The target is a bacterial HNH endonuclease.

Target sequence: MAITRERAERIARAHACVRCQEYSYKKLTVRPAEASIRHELHVAWSARLVCGVCGTHQELGIDDEGDIVYVG

Starting nanobody (VHH), numbered sequentially along the chain: QVQLVESGGGMVQPGGSLRLSCAASGFTIYGNLMSWVRRAPGKGPEWVSYIRPFSGKTIYADSVKGRFTISRDNAKNTLYLQMNSLKPEDTALYYCARVMFSGGEMSSYWGQGTQVTVSS

The predicted pose of the binder on its target:
């Protein structure tokens, strides 16, 4: 079963910032993945995060089962 | 400084096997989407396989499913490609790639490649 946008958001919010390891994000948006990466990489959701502590920008690709496909 | 160094290529007869290695430095392969990409003579780049960060789940191109296996050794920070049942159409320069995403765009950093030649 495909996970919802809300579930993908919870998964993204539970991710530790790659730079400072904090979980506080000042911006977090989830969008359906673009068609090319959905087909090739099986990504369902693209989450963009801005760390609230260090300001680092990150992107997560999440599949329909909630597995992390990439960290950008 | 990020580096990817491929090795293990060579000449082999159809039906043979080779194991490619990719030594990574400057980042950890565990937390990155890693891939093997090949470039055959006269053709553009073709992805072969991906291995996901953390879970290590794998994805293969249809042309190599059942014959190739991507794997990694996180302690050695090394990516592998086991190639079995090789065919002449597998002849290509094989690259190890770190797949990156910035601003919604996918990009990749490649090593220098290692040549695989399959001929009778």
């Amino acid at each position: 079963m495909a996970i919802t946008r809300e579930r993908a958001e919870r998964i993204a919010r539970a991710h530790a910032c790659v730079r400072c390891q904090e979980y506080s994000y000042k911006k977090l948006t989830v969008r359906p993945a673009e068609a090319s990466i959905r087909h090739e990489l099986h990504v369902a959701w693209s989450a963009r995060l801005v760390c609230g502590v260090c300001g680092t920008h990150q992107e997560l690709g999440i599949d329909d089962e909630g597995d992390i496909v990439y960290v950008g | 400084q990020v580096q990817l160094v491929e090795s293990g290529g060579g000449m082999v007869q159809p039906g043979g096997s080779l194991r490619l290695s990719c030594a990574a430095s400057g980042f950890t392969i565990y937390g990155n989407l890693m891939s093997w990409v090949r470039r055959a003579p006269g053709k553009g780049p073709e992805w072969v396989s991906y291995i996901r960060p953390f879970s290590g789940k794998t994805i293969y191109a249809d042309s190599v499913k059942g014959r190739f296996t991507i794997s990694r050794d996180n302690a050695k920070n090394t990516l592998y490609l086991q190639m079995n049942s090789l065919k002449p159409e597998d002849t290509a320069l094989y690259y190890c790639a770190r797949v990156m995403f910035s601003g919604g765009e996918m990009s990749s950093y490649w090593g220098q490649g290692t040549q695989v030649t399959v001929s009778s």

All structures here, and all effects on binding drawn from them, are computed rather than measured.

## Variant 1: positions 52 and 101

What happens when the nanobody takes R52D in CDR2 and F101I in CDR3?

Prediction: Computed binding goes far down, and the starting design remains the reference for comparison. There, Arg52 forms salt bridges with target Asp63 and Asp67, while Phe101 rests against target Leu41 and Tyr70. The variant cannot be placed reliably. An acid facing two acids and the loss of an aromatic ring are both plausible costs.

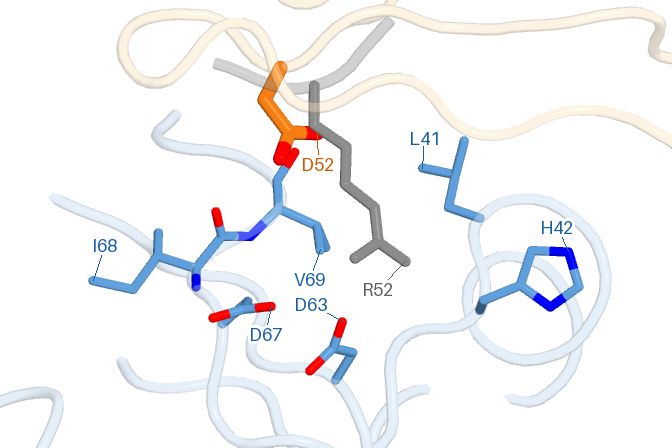
R52D near target Asp63, Asp67 and Val69, with the old side chain gray, the new one orange and target residues blue. Only one of the repeated predictions is pictured each time, with dashes for its possible hydrogen bonds; the discussion ignores those that don't recur across predictions.

## Variant 2: positions 31 and 106

How does binding respond to G31N in CDR1 with M106E in CDR3?

Prediction: The pair is predicted to be neutral, so the reference stays. Asn31 only grazes target Val71, as glycine does. Met106 brushes target Ile37, Glu40 and Leu41, and Glu106 finds no consistent partner, so little seems to be lost or gained.

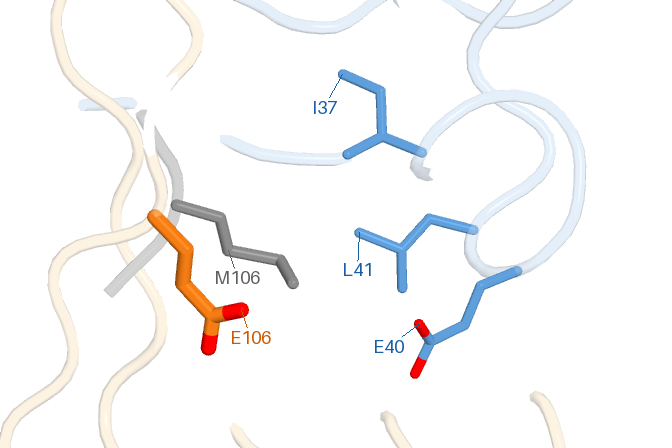
M106E with target Ile37, Glu40 and Leu41.

## Variant 3: positions 55 and 101

What would you expect from S55D in CDR2 and F101M in CDR3?

Prediction: This variant is predicted to bind worse and is set aside. Ser55 hydrogen-bonds to target Asp67, whereas Asp55 puts a like charge beside it, and binder Arg52 loses its bridge to that same acid. Met101 keeps target Tyr70 but trades Leu41 for Ile37. Repulsion is a likely cause, though the edits are not separated.

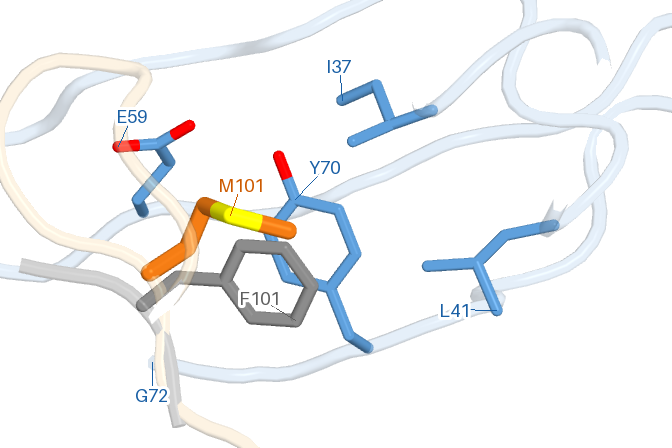
F101M among target Ile37, Leu41 and Tyr70.

## Variant 4: all three loops

Suppose G31R in CDR1 and Y50L in CDR2 join F101L and G104S in CDR3. Which way does binding move?

Prediction: Computed binding goes down, and none is kept. Tyr50 hydrogen-bonds to target Glu40, which leucine's side chain cannot do, and the binder's framework residues Trp47 and Ile59 also lose packing on that helix. This may explain the decline, since Leu101 retains its partners and Arg31 stays peripheral. Ser104, however, also exchanges a backbone hydrogen bond to target Glu59 for contact with Glu34.

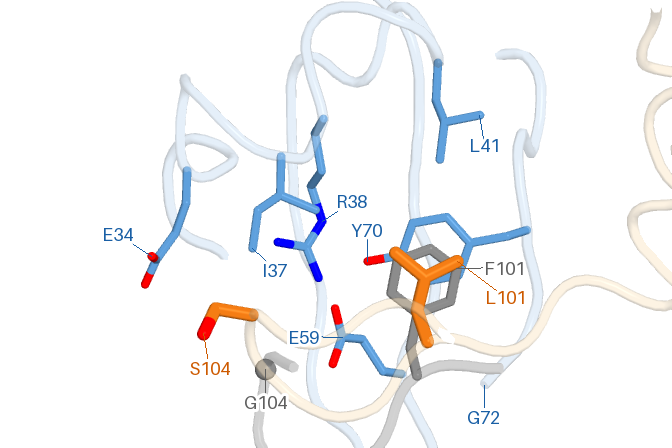
F101L and G104S with target Glu34, Leu41, Glu59 and Tyr70.

## Variant 5: positions 52 and 103

What follows from R52Y in CDR2 together with G103D in CDR3?

Prediction: The pair is predicted to be beneficial, and this variant becomes the reference. Tyr52 gives up arginine's salt bridges but hydrogen-bonds to target Asp63 and lies against Asp67 and Val69. Binder Lys57 now bridges both aspartates, apparently taking over the charge pairing. Asp103 lacks glycine's backbone hydrogen bond to target Arg48 and only skims Arg48 and Glu59. Neither edit can be credited alone.

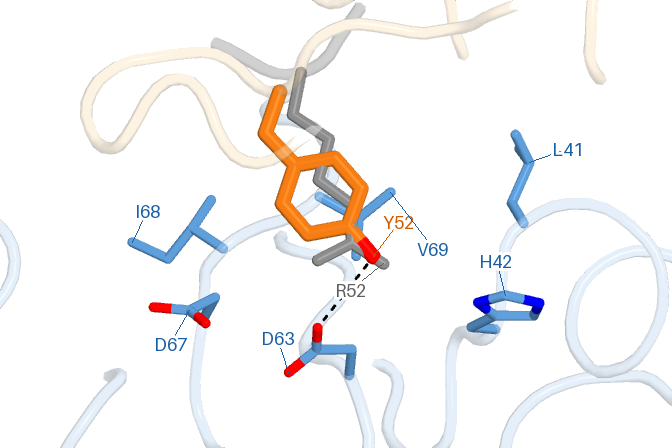
R52Y beside target Asp63, Asp67 and Val69.

## Variant 6: position 31

What does G31Q in CDR1 do by itself?

Prediction: Computed binding is essentially unchanged, and Gly31 stays. Glycine has no regular target partner here, and glutamine just reaches target Val18 and Val71, probably too lightly to matter.

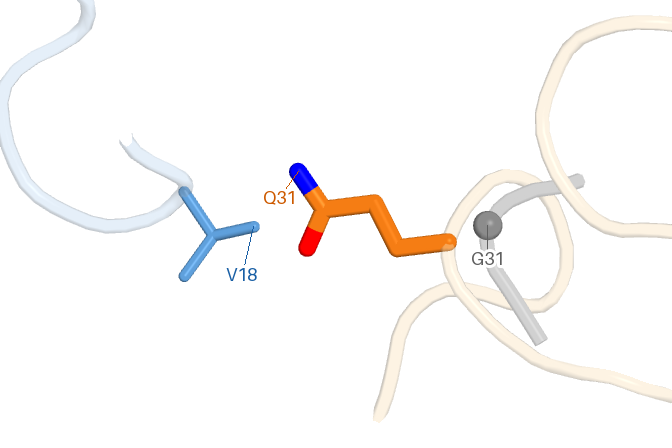
G31Q near target Val18.

## Variant 7: CDR2 and position 104

How does the nanobody fare with Y50L, Y52F and S55G in CDR2, plus G104L in CDR3?

Prediction: It is predicted to bind far worse, so the reference holds. No dependable arrangement of the complex emerges. The edits remove the hydroxyls of Tyr50 and Tyr52, residues that hydrogen-bond to target Glu40 and Asp63 respectively. That is a plausible cost, but any of the four could contribute.

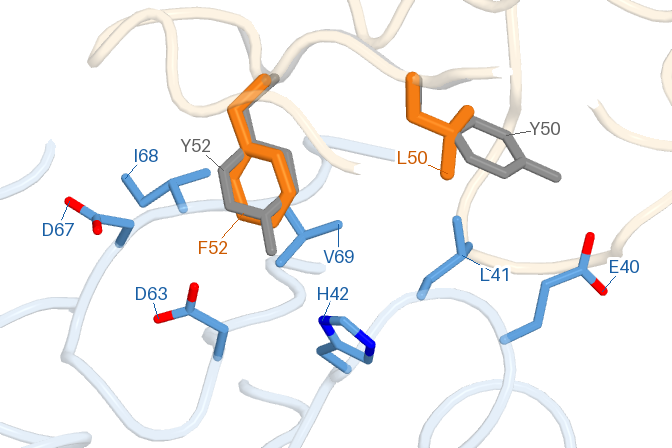
Y52F and Y50L, laid onto the reference pose, with target Glu40, Leu41, Asp63 and Asp67.

## Variant 8: CDR1 and CDR2

What about L33I in CDR1 with P53H, S55R and K57H in CDR2?

Prediction: The set is predicted to be strongly deleterious and is dropped. In the reference, Leu33 and Pro53 cover target Val69 and Tyr70, while Lys57 pairs with target Asp63, Glu65 and Asp67. Histidine, mostly uncharged, would replace that lysine poorly, and losing proline may reshape the loop. The variant's position is too uncertain to check either idea.

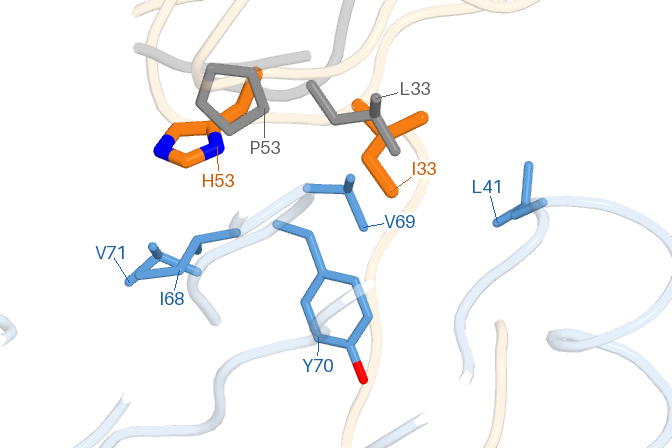
P53H and L33I with target Leu41, Val69 and Tyr70.

## Variant 9: position 104

What happens when G104Y puts an aromatic ring into CDR3?

Prediction: Computed binding goes up, making this the reference. Tyr104 preserves glycine's backbone hydrogen bond to target Glu59 and adds packing against target Arg31, Ser46, Arg48 and Glu59. The gain belongs to this edit, probably because a broad ring with a polar tip suits a surface of long, charged side chains.

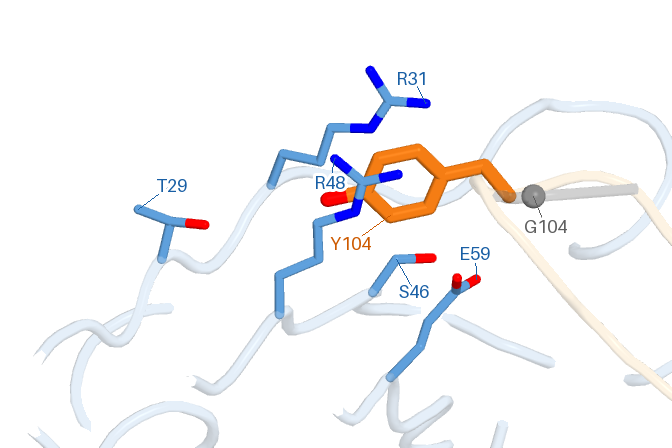
G104Y among target Arg31, Ser46, Arg48 and Glu59.

## Variant 10: position 106

How does M106E in CDR3 behave on this reference?

Prediction: It is predicted to be neutral and is not kept. Where Met106 merely brushes target Leu41, Glu106 meets target Ile37 and forms a salt bridge with Arg38. Binder Tyr50 also bonds to that arginine, but binder Pro53, Ile59 and Tyr104 each lose some packing, which may offset the gains.

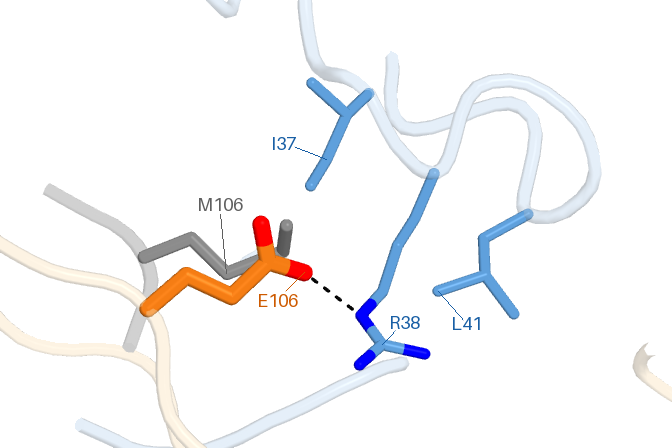
M106E with target Ile37, Arg38 and Leu41.

## Variant 11: positions 31 and 99

Where do G31Q in CDR1 and V99I in CDR3 take the design?

Prediction: The variant is predicted to bind worse, leaving the reference in place. Neither position holds a lasting target contact before or after, so direct contacts offer no explanation. Binder Trp47 and Tyr50 lose contacts with target Glu40, suggesting an indirect effect.

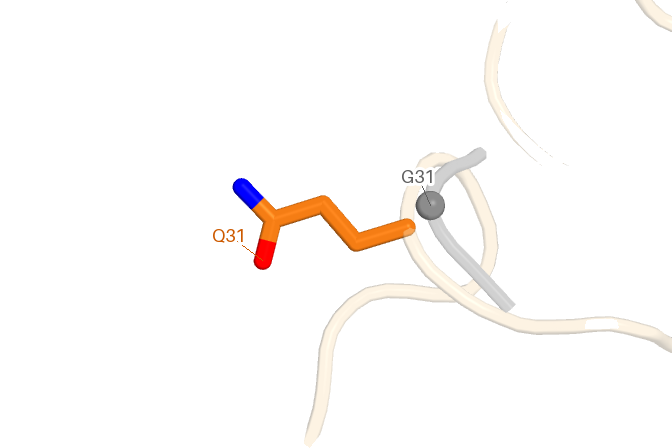
G31Q, with no target residue near enough to be drawn.

## Variant 12: position 103

What is the effect of D103G, which returns this CDR3 position to glycine?

Prediction: The edit is predicted to be deleterious, so Asp103 stays. In the current reference, it forms a salt bridge with target Arg48 and a backbone hydrogen bond to Glu59. Glycine makes neither, and its flexibility may also loosen the loop beside binder Tyr104.

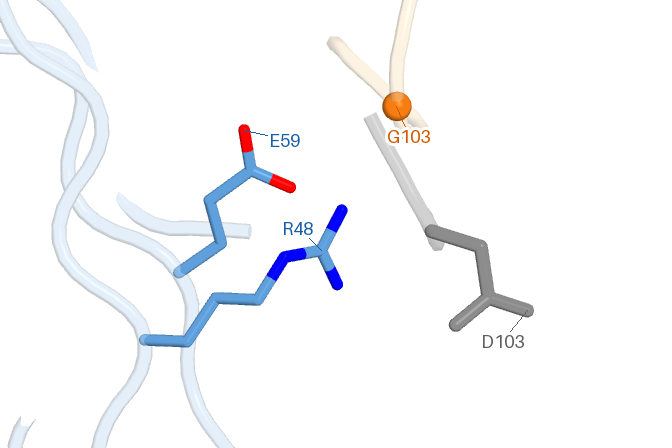
D103G beside target Arg48 and Glu59.

## Variant 13: position 31 and three reversions

What if G31Q in CDR1 accompanies Y52R in CDR2 and D103G and Y104G in CDR3?

Prediction: Computed binding goes down, and the reference is retained. This is the starting sequence plus a peripheral Gln31. Arg52 regains its bridges to target Asp63 and Asp67 as binder Lys57 loses them, suggesting that the two compete. The Asp103 bridge to target Arg48 and the Tyr104 packing also disappear, so the cost may be shared.

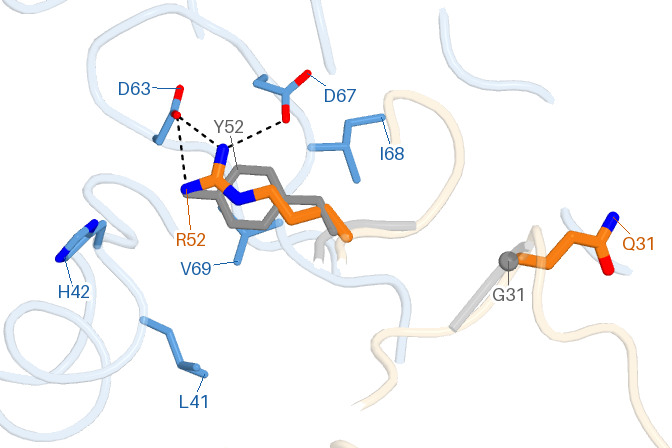
Y52R and G31Q, shown with target Asp63, Asp67 and Val69.

## Variant 14: four edits in CDR3

How do V99I, S102E, Y104G and M106E act together?

Prediction: The variant is predicted to bind better and becomes the reference. New contacts converge on target Arg38: Ile99 lies against it, Glu106 forms a salt bridge, and binder Tyr50 adds a hydrogen bond. Glu102, like serine, hardly reaches target Glu59, and Gly104 surrenders the ring's packing and the backbone bond. Since earlier variants containing V99I or M106E bring no gain, the benefit appears to depend on the combination.

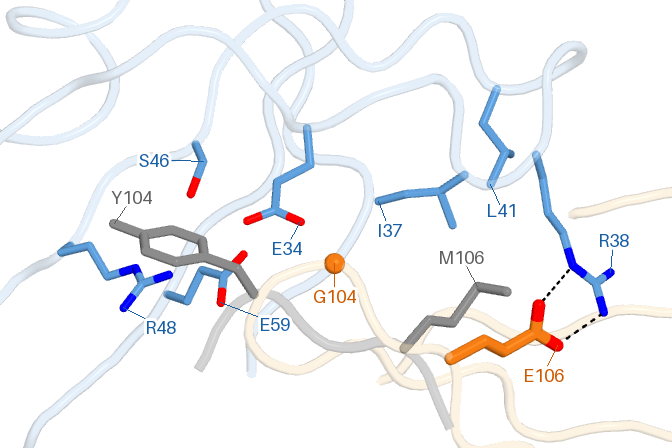
Y104G and M106E with target Ile37, Arg38, Arg48 and Glu59.

## Variant 15: methionine at 106

What does E106M alone do to this version of CDR3?

Prediction: Computed binding goes sharply down, so Glu106 is kept. Methionine cannot pair with target Arg38 and only grazes Glu40 and Leu41. Binder Tyr50 loses its hydrogen bond to the arginine, and Ile99 its packing there. Glu106, neutral in earlier settings, seems here to hold the arginine in place for these other partners.

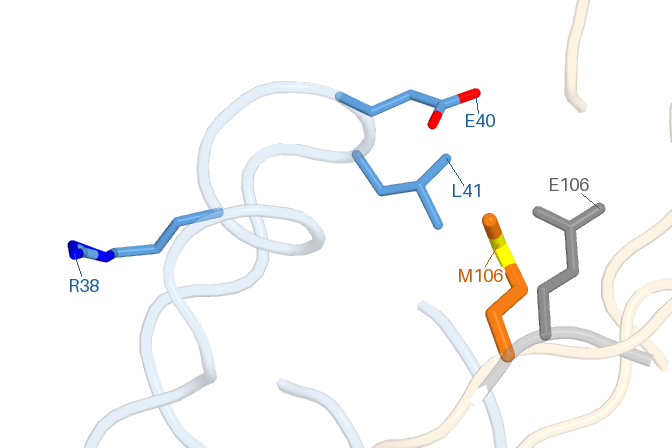
E106M near target Arg38, Glu40 and Leu41.

## Variant 16: positions 52 and 106

What would you expect from Y52T in CDR2 with E106R in CDR3?

Prediction: These edits are predicted to be strongly deleterious, and neither is carried forward. Thr52 keeps contact with target Val69 and hydrogen-bonds to Asp67, though binder Lys57 loses its bridge there. Arg106 pairs with target Glu40 in place of Arg38. The result fits a need for an acid at 106 in this setting, but the smaller residue at 52 may also contribute.

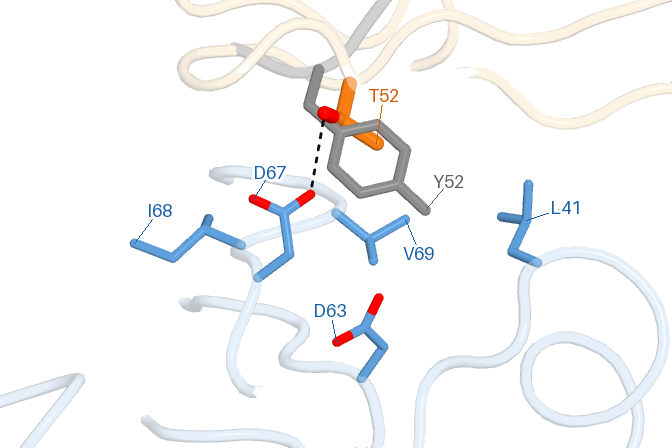
Y52T beside target Asp63, Asp67 and Val69.

## Variant 17: glycine at 103

How does D103G in CDR3 fare against the present reference?

Prediction: The edit is predicted to be neutral, and the reference stands. Glycine loses the salt bridge to target Arg48, but this time keeps the backbone hydrogen bond to target Glu59. It also removes a negative charge close to that glutamate. These effects may balance, unlike in variant 12, where the backbone bond is lost too.

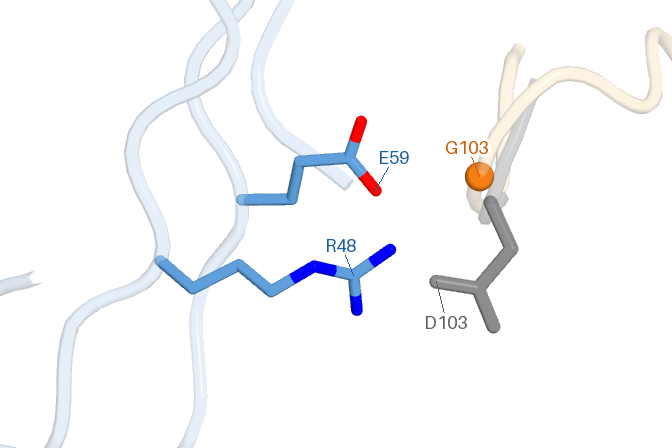
D103G with target Arg48 and Glu59.

## What this target wants

The best design overall is variant 14, which is predicted to bind far better than the start and carries R52Y, V99I, S102E, G103D and M106E.

Final sequence: QVQLVESGGGMVQPGGSLRLSCAASGFTIYGNLMSWVRRAPGKGPEWVSYIYPFSGKTIYADSVKGRFTISRDNAKNTLYLQMNSLKPEDTALYYCARIMFEDGEESSYWGQGTQVTVSS

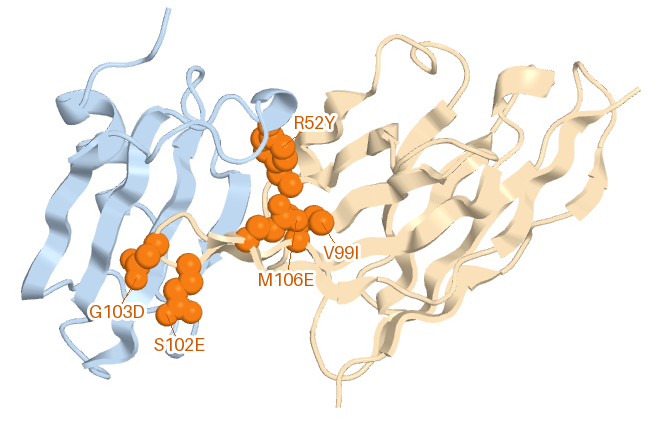
The whole final complex, with the target pale blue, the binder pale orange and side chains that differ from the start as orange spheres.

The predictions favor surrounding target Arg38 with an acid at binder position 106, an aliphatic side chain at 99 and tyrosine at 50. Glu106 has the clearest support from a single edit, though only within the final CDR3. Binder Tyr50 also hydrogen-bonds to target Glu40, while framework Trp47 and Ile59 rest against the same helix.

At the target's acidic patch of Asp63, Glu65 and Asp67, they favor lysine at binder position 57 with tyrosine packing alongside at 52. Nonpolar binder residues cover the neighboring surface: Leu33 and Pro53 on target Val69, Phe54 on target His15 and Val71, and Phe101 on target Ile37, Leu41 and Tyr70. None of these is tested alone.

Near target Arg48 and Glu59, the preference depends on the rest of the loop. Binder Tyr104 helps in one setting but is absent from the best design, and Asp103 matters beside that tyrosine yet is dispensable in the final loop. Larger side chains at binder position 31 show no benefit.

The predictions argue against methionine or arginine at 106 in the final loop. Less certainly, because the edits come in groups, they also disfavor acids at binder positions 52 or 55 and the loss of Tyr50, Lys57 or Phe101.